# Antibody replacements against an LptF/LptG family permease

The target was an LptF/LptG family permease from Gammaproteobacteria.

Target sequence: MWHRQGDEYIHINAVQPGGKLTGVTRYVFDDQQRLLRSSFAQQALYQDGYWLLEDVVYTDLQERSTSTAQASSERWDVEISPQ

Starting antibody Fv, numbered sequentially along each chain: VH: EVQLVESGGGLIQPGGSLRLSCAASGLTSGYPLLSWVRQAPGKGLEWVSVIITPNDTHYADSVKGRFTISRDNSKNTLYLQMNSLRAEDTAVYYCARQRSYFGSWGQGTLVTVSS VL: DIQMTQSPSSLSASVGDRVTITCQASQDISDYLNWYQQKPGKAPKLLIYDADKLQTGVPSRFSGSGSGTDFTFTISSLQPEDIATYYCQQDDSFTLTFGQGTRLEIK

This is the structural model for those sequences.
Amino acid sequence: MWHRQGDEYIHINAVQPGGKLTGVTRYVFDDQQRLLRSSFAQQALYQDGYWLLEDVVYTDLQERSTSTAQASSERWDVEISPQ
Amino acid sequence: EVQLVESGGGLIQPGGSLRLSCAASGLTSGYPLLSWVRQAPGKGLEWVSVIITPNDTHYADSVKGRFTISRDNSKNTLYLQMNSLRAEDTAVYYCARQRSYFGSWGQGTLVTVSS
Amino acid sequence: DIQMTQSPSSLSASVGDRVTITCQASQDISDYLNWYQQKPGKAPKLLIYDADKLQTGVPSRFSGSGSGTDFTFTISSLQPEDIATYYCQQDDSFTLTFGQGTRLEIK
Repeated sequence: MWHRQGDEYIHINAVQPGGKLTGVTRYVFDDQQRLLRSSFAQQALYQDGYWLLEDVVYTDLQERSTSTAQASSERWDVEISPQ
Repeated sequence: EVQLVESGGGLIQPGGSLRLSCAASGLTSGYPLLSWVRQAPGKGLEWVSVIITPNDTHYADSVKGRFTISRDNSKNTLYLQMNSLRAEDTAVYYCARQRSYFGSWGQGTLVTVSS
Repeated sequence: DIQMTQSPSSLSASVGDRVTITCQASQDISDYLNWYQQKPGKAPKLLIYDADKLQTGVPSRFSGSGSGTDFTFTISSLQPEDIATYYCQQDDSFTLTFGQGTRLEIK
């Protein structure tokens, strides 16, 4: 499932009941339409008004190099309904 | 200014293989999205493939498993390896910068798949 | 996949006419819709992005409107150089899809 919000493209492997997404990939672009960061979260859990991404791995893209980072969780303010 | 020039098109028999190249010049720094889009004669535009990173590629269902997109940054060149070609793959193949508000497209290279 | 249905498939109009082309998406794509012009033998040229934003250098007689699933492209006063095929294209996902195209001819 694909979703776009502004300069961010989102792919979700599966939508689960109870406000859960599995396999969330995010691609974030700058104002010159270049990819700044891609990330993969094992899951996202809906909190009252926002999503919490869990077990996130980031790839940050620079002119001639890439680097990686990790976070155990990240708040995600995206307009996706927990339906 | 980004310029995109496709090459490698030609006449090939069904079942054959062909590799298209797209030479990019005037590239800005960073990671622009590069894609292949094709157009069969007299038909509309069909997206084929995009490469985001070497390990993050996407394909149209019509070509998945047969076509492979890749990029050689040392040569500023985008490739499309096309295997198991079919008559329905006959098209002009464009290289394009996806997410380009200025519409950076090459002029296209013709691939004809015919007995 | 998001299907894009363009209407009409072809049309003829006179210089100075107002021309309207519509595009319908199979699902809500917000305002992530682009319009392209393609002249014979040439690569497509972006005219309108994000439904209603005019690309730099594009004449003001071209415009777009709409959101969600229904979009409209308008040429306010048709000029002879506007003979082309026009495509809508959704940019809600990386798996891009185009409308089938609208061939515009001058009477």

All structures and binding effects described here were computed rather than measured.

## 1. Heavy-chain R99I and light-chain S93P

Heavy-chain R99, in CDR-H3, formed a salt bridge with target D7 and hydrogen bonds with target Y9 and Q33, while lying near the like charge of target R4. Light-chain S93, in CDR-L3, rested against target W2.

Predicted binding was reduced, and the complex could not be modelled reliably. Isoleucine cannot make arginine's polar contacts and proline constrains the backbone, so either replacement could have been responsible.

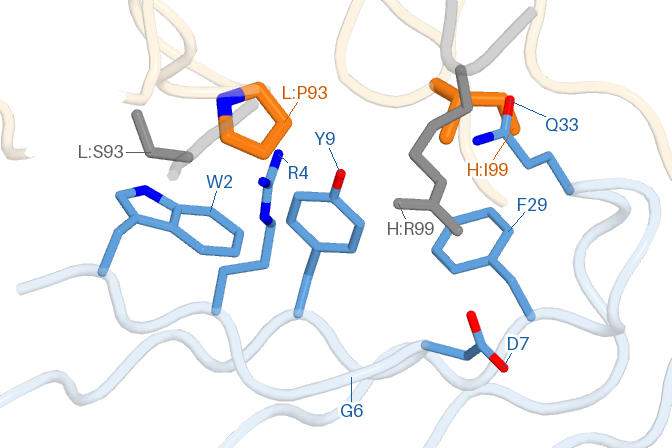
Heavy-chain R99I and light-chain S93P near target W2, D7, Y9 and Q33, with old side chains gray, new ones orange and target residues blue. Here and below, any dashes link polar atoms that lie close in one sampled model; some don't hold up in repeat predictions, and the text doesn't count them.

## 2. Heavy-chain H58K and R99Q

Heavy-chain H58, in CDR-H2, packed against target W2. Its replacement by lysine was paired with glutamine in place of R99, the partner of target D7.

This candidate scored about level with the running best, still the starting design. K58 stayed against W2, while Q99 packed on target F29 and Q33 and hydrogen-bonded to Q33 through its own backbone. Relief from repulsion by target R4 may have offset the lost salt bridge.

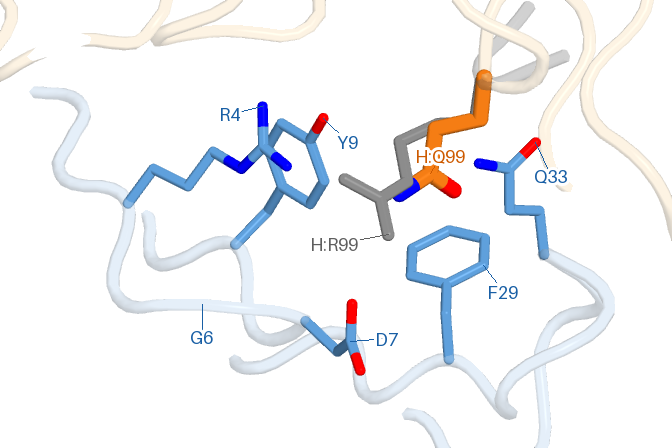
Heavy-chain R99Q beside target R4, D7, Y9, F29 and Q33.

## 3. Heavy-chain H58F and light-chain Y32R

Heavy-chain H58 lay against target W2. Light-chain Y32, in CDR-L1, packed on target R4 and hydrogen-bonded to the backbone of target G6.

The predicted effect was negative, with no dependable binding geometry. An arginine beside R4 might be repelled, but the two replacements could not be judged separately.

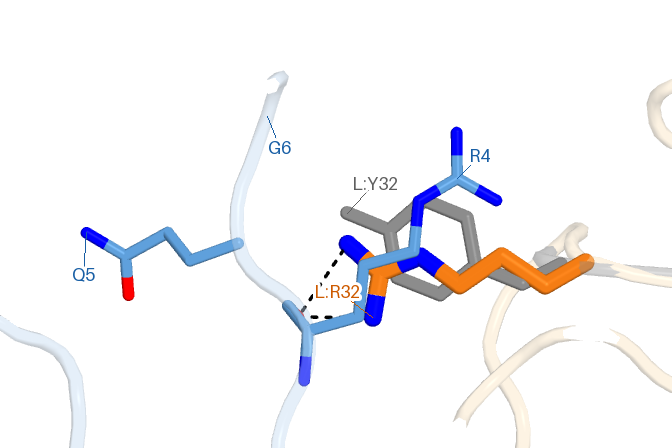
Light-chain Y32R beside target R4, Q5 and G6.

## 4. Heavy-chain S29D

Heavy-chain S29, in CDR-H1, hydrogen-bonded to target R34 through both backbone and side chain, and touched target E63.

Aspartate was predicted to be tolerated, without displacing the running best. It formed a salt bridge with R34, which apparently only compensated for the serine's contacts.

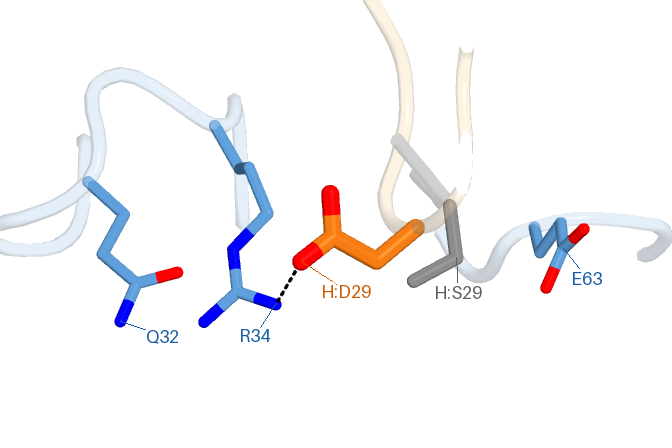
Heavy-chain S29D among target Q32, R34 and E63.

## 5. Light-chain D91H

Light-chain D91, in CDR-L3, held target R4 through a salt bridge and a backbone hydrogen bond, and also hydrogen-bonded to target Y9.

This candidate scored far below the running best, and its placement on the target was uncertain. Since nothing else changed, the aspartate looked important, probably because its negative charge complemented R4 as histidine could not.

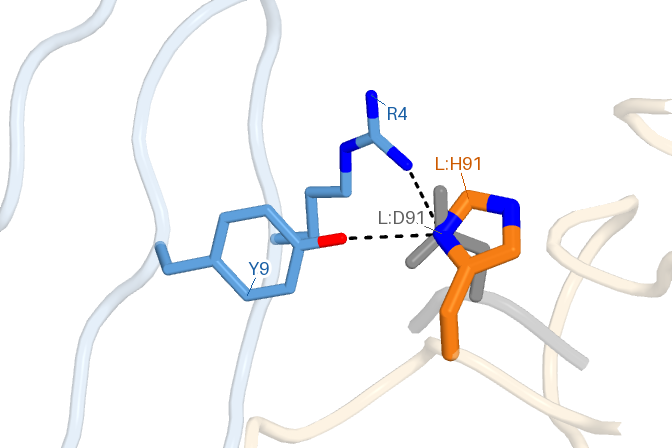
Light-chain D91H beside target R4 and Y9.

## 6. Heavy-chain S29L and light-chain Y32R

Heavy-chain S29 had hydrogen-bonded to target R34, and light-chain Y32 had contacted target R4 and G6.

The pair was predicted to be damaging, and no trustworthy complex emerged. Both candidates containing Y32R had now behaved this way, casting suspicion on a positive charge near R4. However, leucine also removed the serine's hydroxyl and may have contributed.

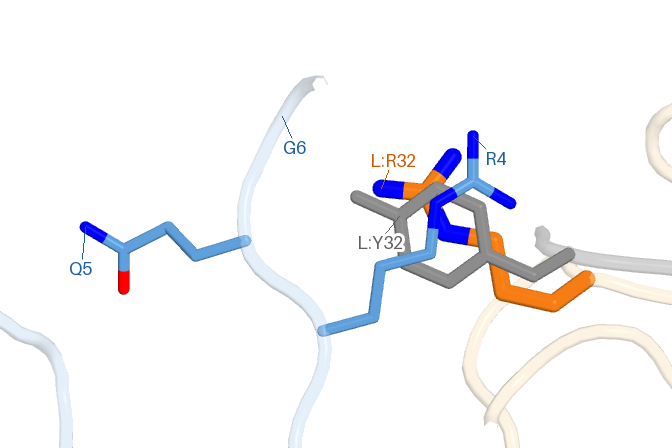
Light-chain Y32R with target R4, Q5 and G6.

## 7. Heavy-chain R99N and light-chain D50E

Heavy-chain R99 reached target D7, Y9 and Q33, whereas light-chain D50, in CDR-L2, only grazed target R4.

Predicted binding was essentially unchanged, and neither replacement was kept. N99 hydrogen-bonded to Q33, E50 remained peripheral, and heavy-chain S29 lost a hydrogen bond to target R34. As with glutamine, a neutral polar residue seemed adequate at position 99.

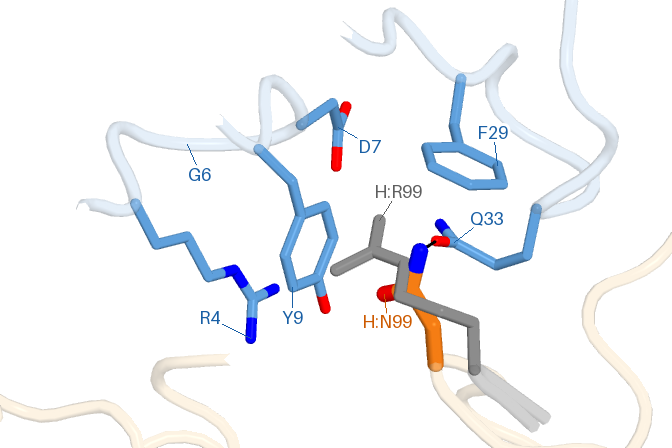
Heavy-chain R99N near target R4, D7, Y9 and Q33.

## 8. Heavy-chain I52V and light-chain S93D

Heavy-chain I52, in CDR-H2, packed against target Y27, and light-chain S93 against target W2.

The candidate scored about the same as the running best and was set aside. Both new residues kept those contacts, although heavy-chain R99 lost its hydrogen bond to target Q33. Each replacement may have been neutral, or their effects may have cancelled.

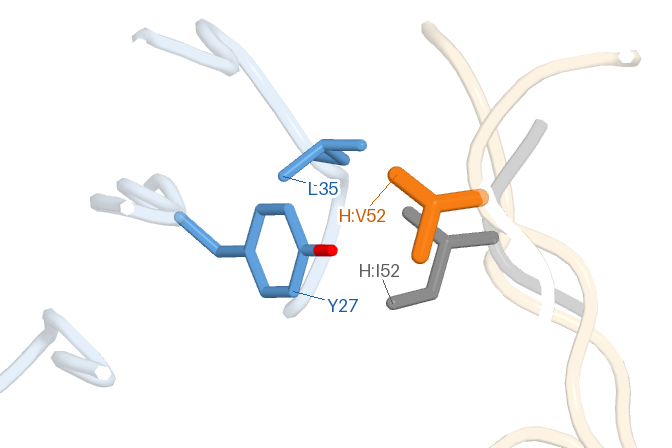
Heavy-chain I52V beside target Y27 and L35.

## 9. Heavy-chain R97L and light-chain D91R

Heavy-chain R97, in CDR-H3, hydrogen-bonded to the backbone of target Q32. Light-chain D91 was the salt-bridge partner of target R4.

The result was expected to be a weaker binder. L97 made no lasting contact, and R91 hydrogen-bonded to target Y9 while light-chain D92 took over the bridge to R4. Heavy-chain S29 and Y31 also lost backbone hydrogen bonds to the target. The charge reversal may have disturbed the fit, though the loss of R97 could also have mattered.

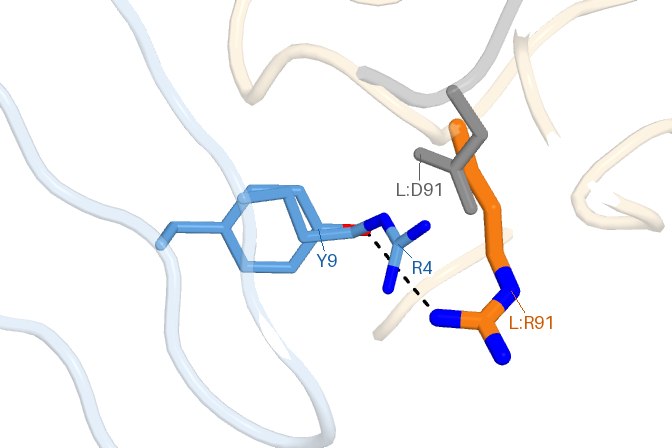
Light-chain D91R beside target R4 and Y9.

## 10. Heavy-chain G30I and Y31R

In CDR-H1, heavy-chain G30 only brushed target R34 and E63. Its neighbour Y31 packed on target L61 and T66 and shared a backbone hydrogen bond with target L35.

Predicted binding was greatly improved, and this candidate became the running best. I30 packed on target R64 and S65 and made a backbone-to-backbone hydrogen bond with E63. R31 formed salt bridges with target D30 and E63, kept the backbone bond to L35 and added another from its side chain. Heavy-chain T28 and S29 gained hydrogen bonds to R64 and E63, while S29 released R34.

Closer packing and complementary charge probably outweighed the proximity of R31 to positively charged R34, though neither replacement could be credited alone.

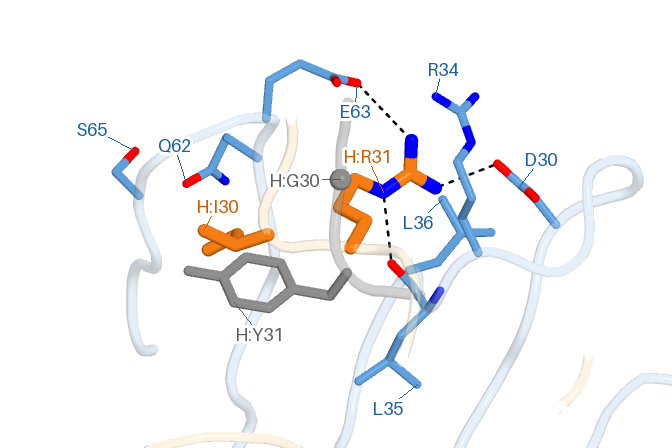
Heavy-chain G30I and Y31R among target D30, R34, L35, E63 and S65.

## 11. Light-chain Y32N and D92W

Light-chain Y32 contacted target R4 and G6, while light-chain D92, in CDR-L3, lay at the fringe of target H3, R4 and Y9.

The predicted effect was strongly negative. Both new residues packed on R4, and N32 hydrogen-bonded to it, but the bond to G6 disappeared. Heavy-chain R97 also lost its hydrogen bonds to the backbone of target Q32 and Q33. Removing the tyrosine or adding a bulky tryptophan may have shifted the wider interface.

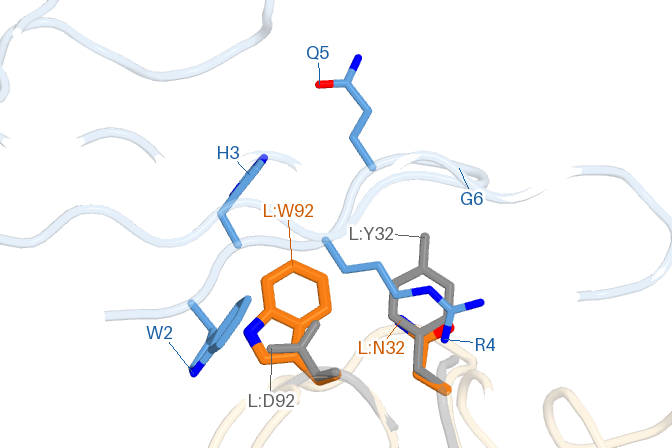
Light-chain Y32N and D92W near target H3, R4 and G6.

## 12. Heavy-chain Y101H

Heavy-chain Y101, in CDR-H3, packed against target Q33.

Histidine left predicted binding about unchanged and was not adopted. It preserved the contact, suggesting that a smaller ring could serve equally well.

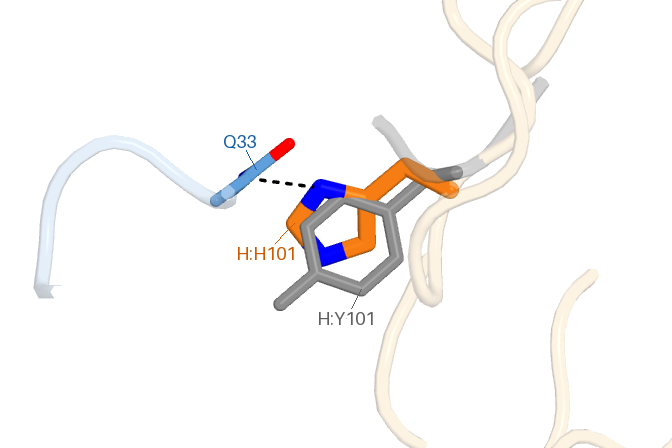
Heavy-chain Y101H beside target Q33.

## 13. Heavy-chain H58F

In the running best, heavy-chain H58 both packed on target W2 and hydrogen-bonded to target Y27.

Phenylalanine was predicted to be damaging. It retained the packing but could not form the hydrogen bond, and heavy-chain L33 lost contact with target L35. Given the earlier tolerance of lysine in a paired replacement, this position seemed to prefer a side chain with a polar group.

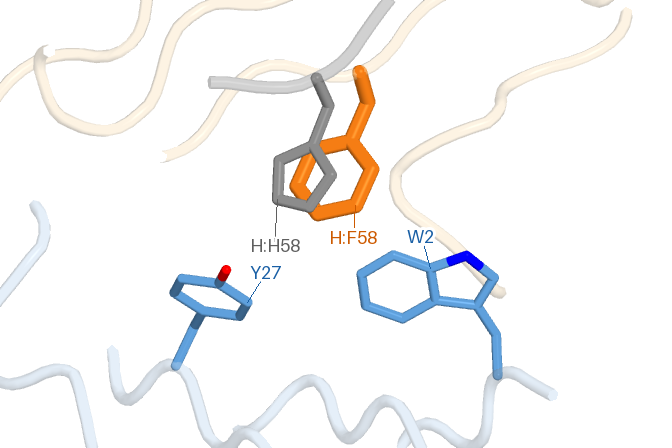
Heavy-chain H58F beside target W2 and Y27.

## 14. Heavy-chain I30Y

Heavy-chain I30 packed on target R64 and S65, with its backbone hydrogen-bonded to that of target E63.

This candidate scored below the running best. Y30 made only glancing contact with target L61 and E63, and heavy-chain T28 and S29 lost hydrogen bonds to R64 and E63. The larger ring probably could not fit where isoleucine had, loosening its neighbours too.

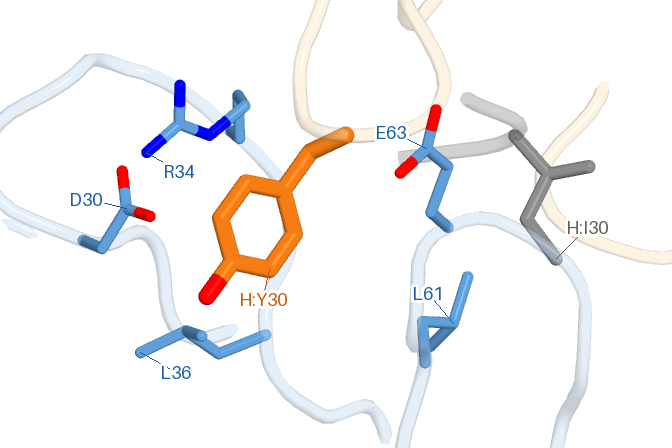
Heavy-chain I30Y near target R34, L61 and E63, with the previous binder superimposed on the new pose.

## 15. Heavy-chain I52V

Heavy-chain I52 still lay against target Y27. This time valine was introduced alone, on the background carrying I30 and R31.

The replacement was predicted to be advantageous and joined the running best. V52 packed on Y27 just as isoleucine had, so the contacts did not explain the gain. The contrast with candidate 8 could reflect the altered CDR-H1 or the absence of light-chain S93D.

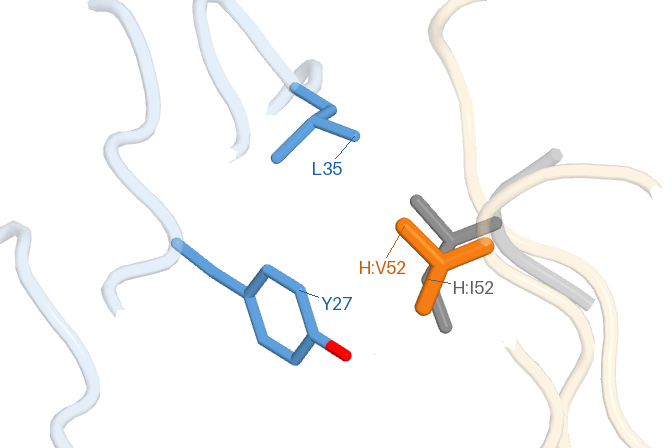
Heavy-chain I52V with target Y27 and L35.

## 16. Heavy-chain R31T and light-chain S93D

Heavy-chain R31 formed salt bridges with target D30 and E63 and packed along target R34, L35, L61 and Q62. Light-chain S93 now only skimmed target W2 and Y9.

Predicted binding was reduced. T31 kept the backbone bond to L35 and touched R34 and L61, but both salt bridges vanished, while D93 packed on W2. Losing arginine's charge and reach was the likelier cause, as S93D had appeared in a tolerated pair, although neither was tested alone.

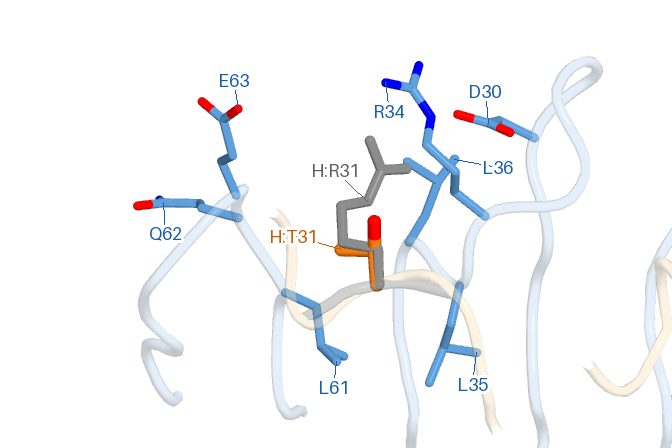
Heavy-chain R31T among target D30, R34, L35, L61 and E63.

## 17. Heavy-chain P32A and light-chain D92Y

Heavy-chain P32, in CDR-H1, packed on target R34. Light-chain D92 remained only loosely in touch with target H3, R4 and Y9.

This candidate was expected to be a stronger binder and became the running best. A32 had no persistent target contact, but Y92 packed on H3 and R4 and hydrogen-bonded to H3. Those contacts offered a plausible explanation, although removing the proline might also have eased CDR-H1. Unlike the earlier W92, this aromatic residue came with light-chain Y32 intact.

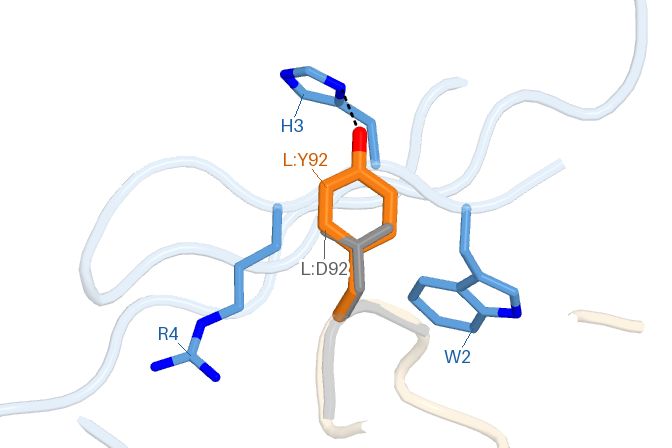
Light-chain D92Y beside target W2, H3 and R4.

## What the target favors

Candidate 17 was the best overall, carrying heavy-chain G30I, Y31R, P32A and I52V and light-chain D92Y. Its interface was modelled with confidence, and its predicted binding was greatly improved over the start.

Final sequence: VH: EVQLVESGGGLIQPGGSLRLSCAASGLTSIRALLSWVRQAPGKGLEWVSVIVTPNDTHYADSVKGRFTISRDNSKNTLYLQMNSLRAEDTAVYYCARQRSYFGSWGQGTLVTVSS VL: DIQMTQSPSSLSASVGDRVTITCQASQDISDYLNWYQQKPGKAPKLLIYDADKLQTGVPSRFSGSGSGTDFTFTISSLQPEDIATYYCQQDYSFTLTFGQGTRLEIK

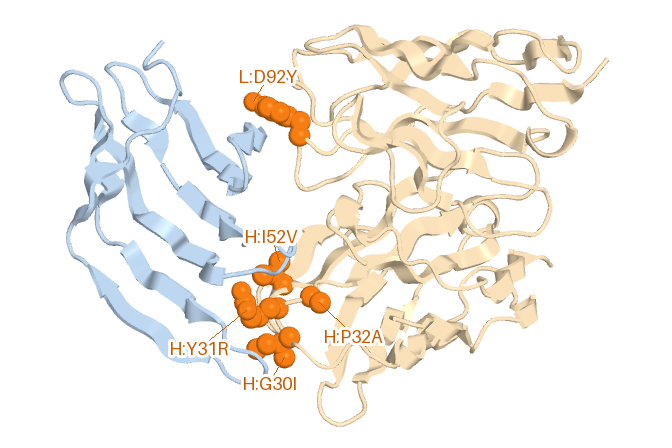
The final complex, with the target pale blue, the binder pale orange and side chains that differ from the start as orange spheres.

The predictions favored a CDR-H1 fitted against the target loops around D30 and E63. Branched, hydrophobic isoleucine at heavy-chain 30 packed on L61, R64 and S65, while long, positive arginine at 31 paired with target D30 and bonded to the backbone of L35.

Around target R4, they favored an acid at light-chain 91, flanked by tyrosines at light-chain 32 and 92. Target Y27 suited a small hydrophobic valine at heavy-chain 52 and a polar histidine at 58. Light-chain F94 packed on target W2, Y9, Y27 and F29, and heavy-chain D56 hydrogen-bonded to Y27, but neither was varied. There was more latitude at heavy-chain 29, 99 and 101, where certain other polar residues were tolerated.

The clearest things to avoid, by prediction, were losing the acid at light-chain 91, tyrosine at heavy-chain 30 and phenylalanine at heavy-chain 58. Paired replacements also cautioned against giving up light-chain Y32, adding positive charge beside target R4 or shortening heavy-chain R31.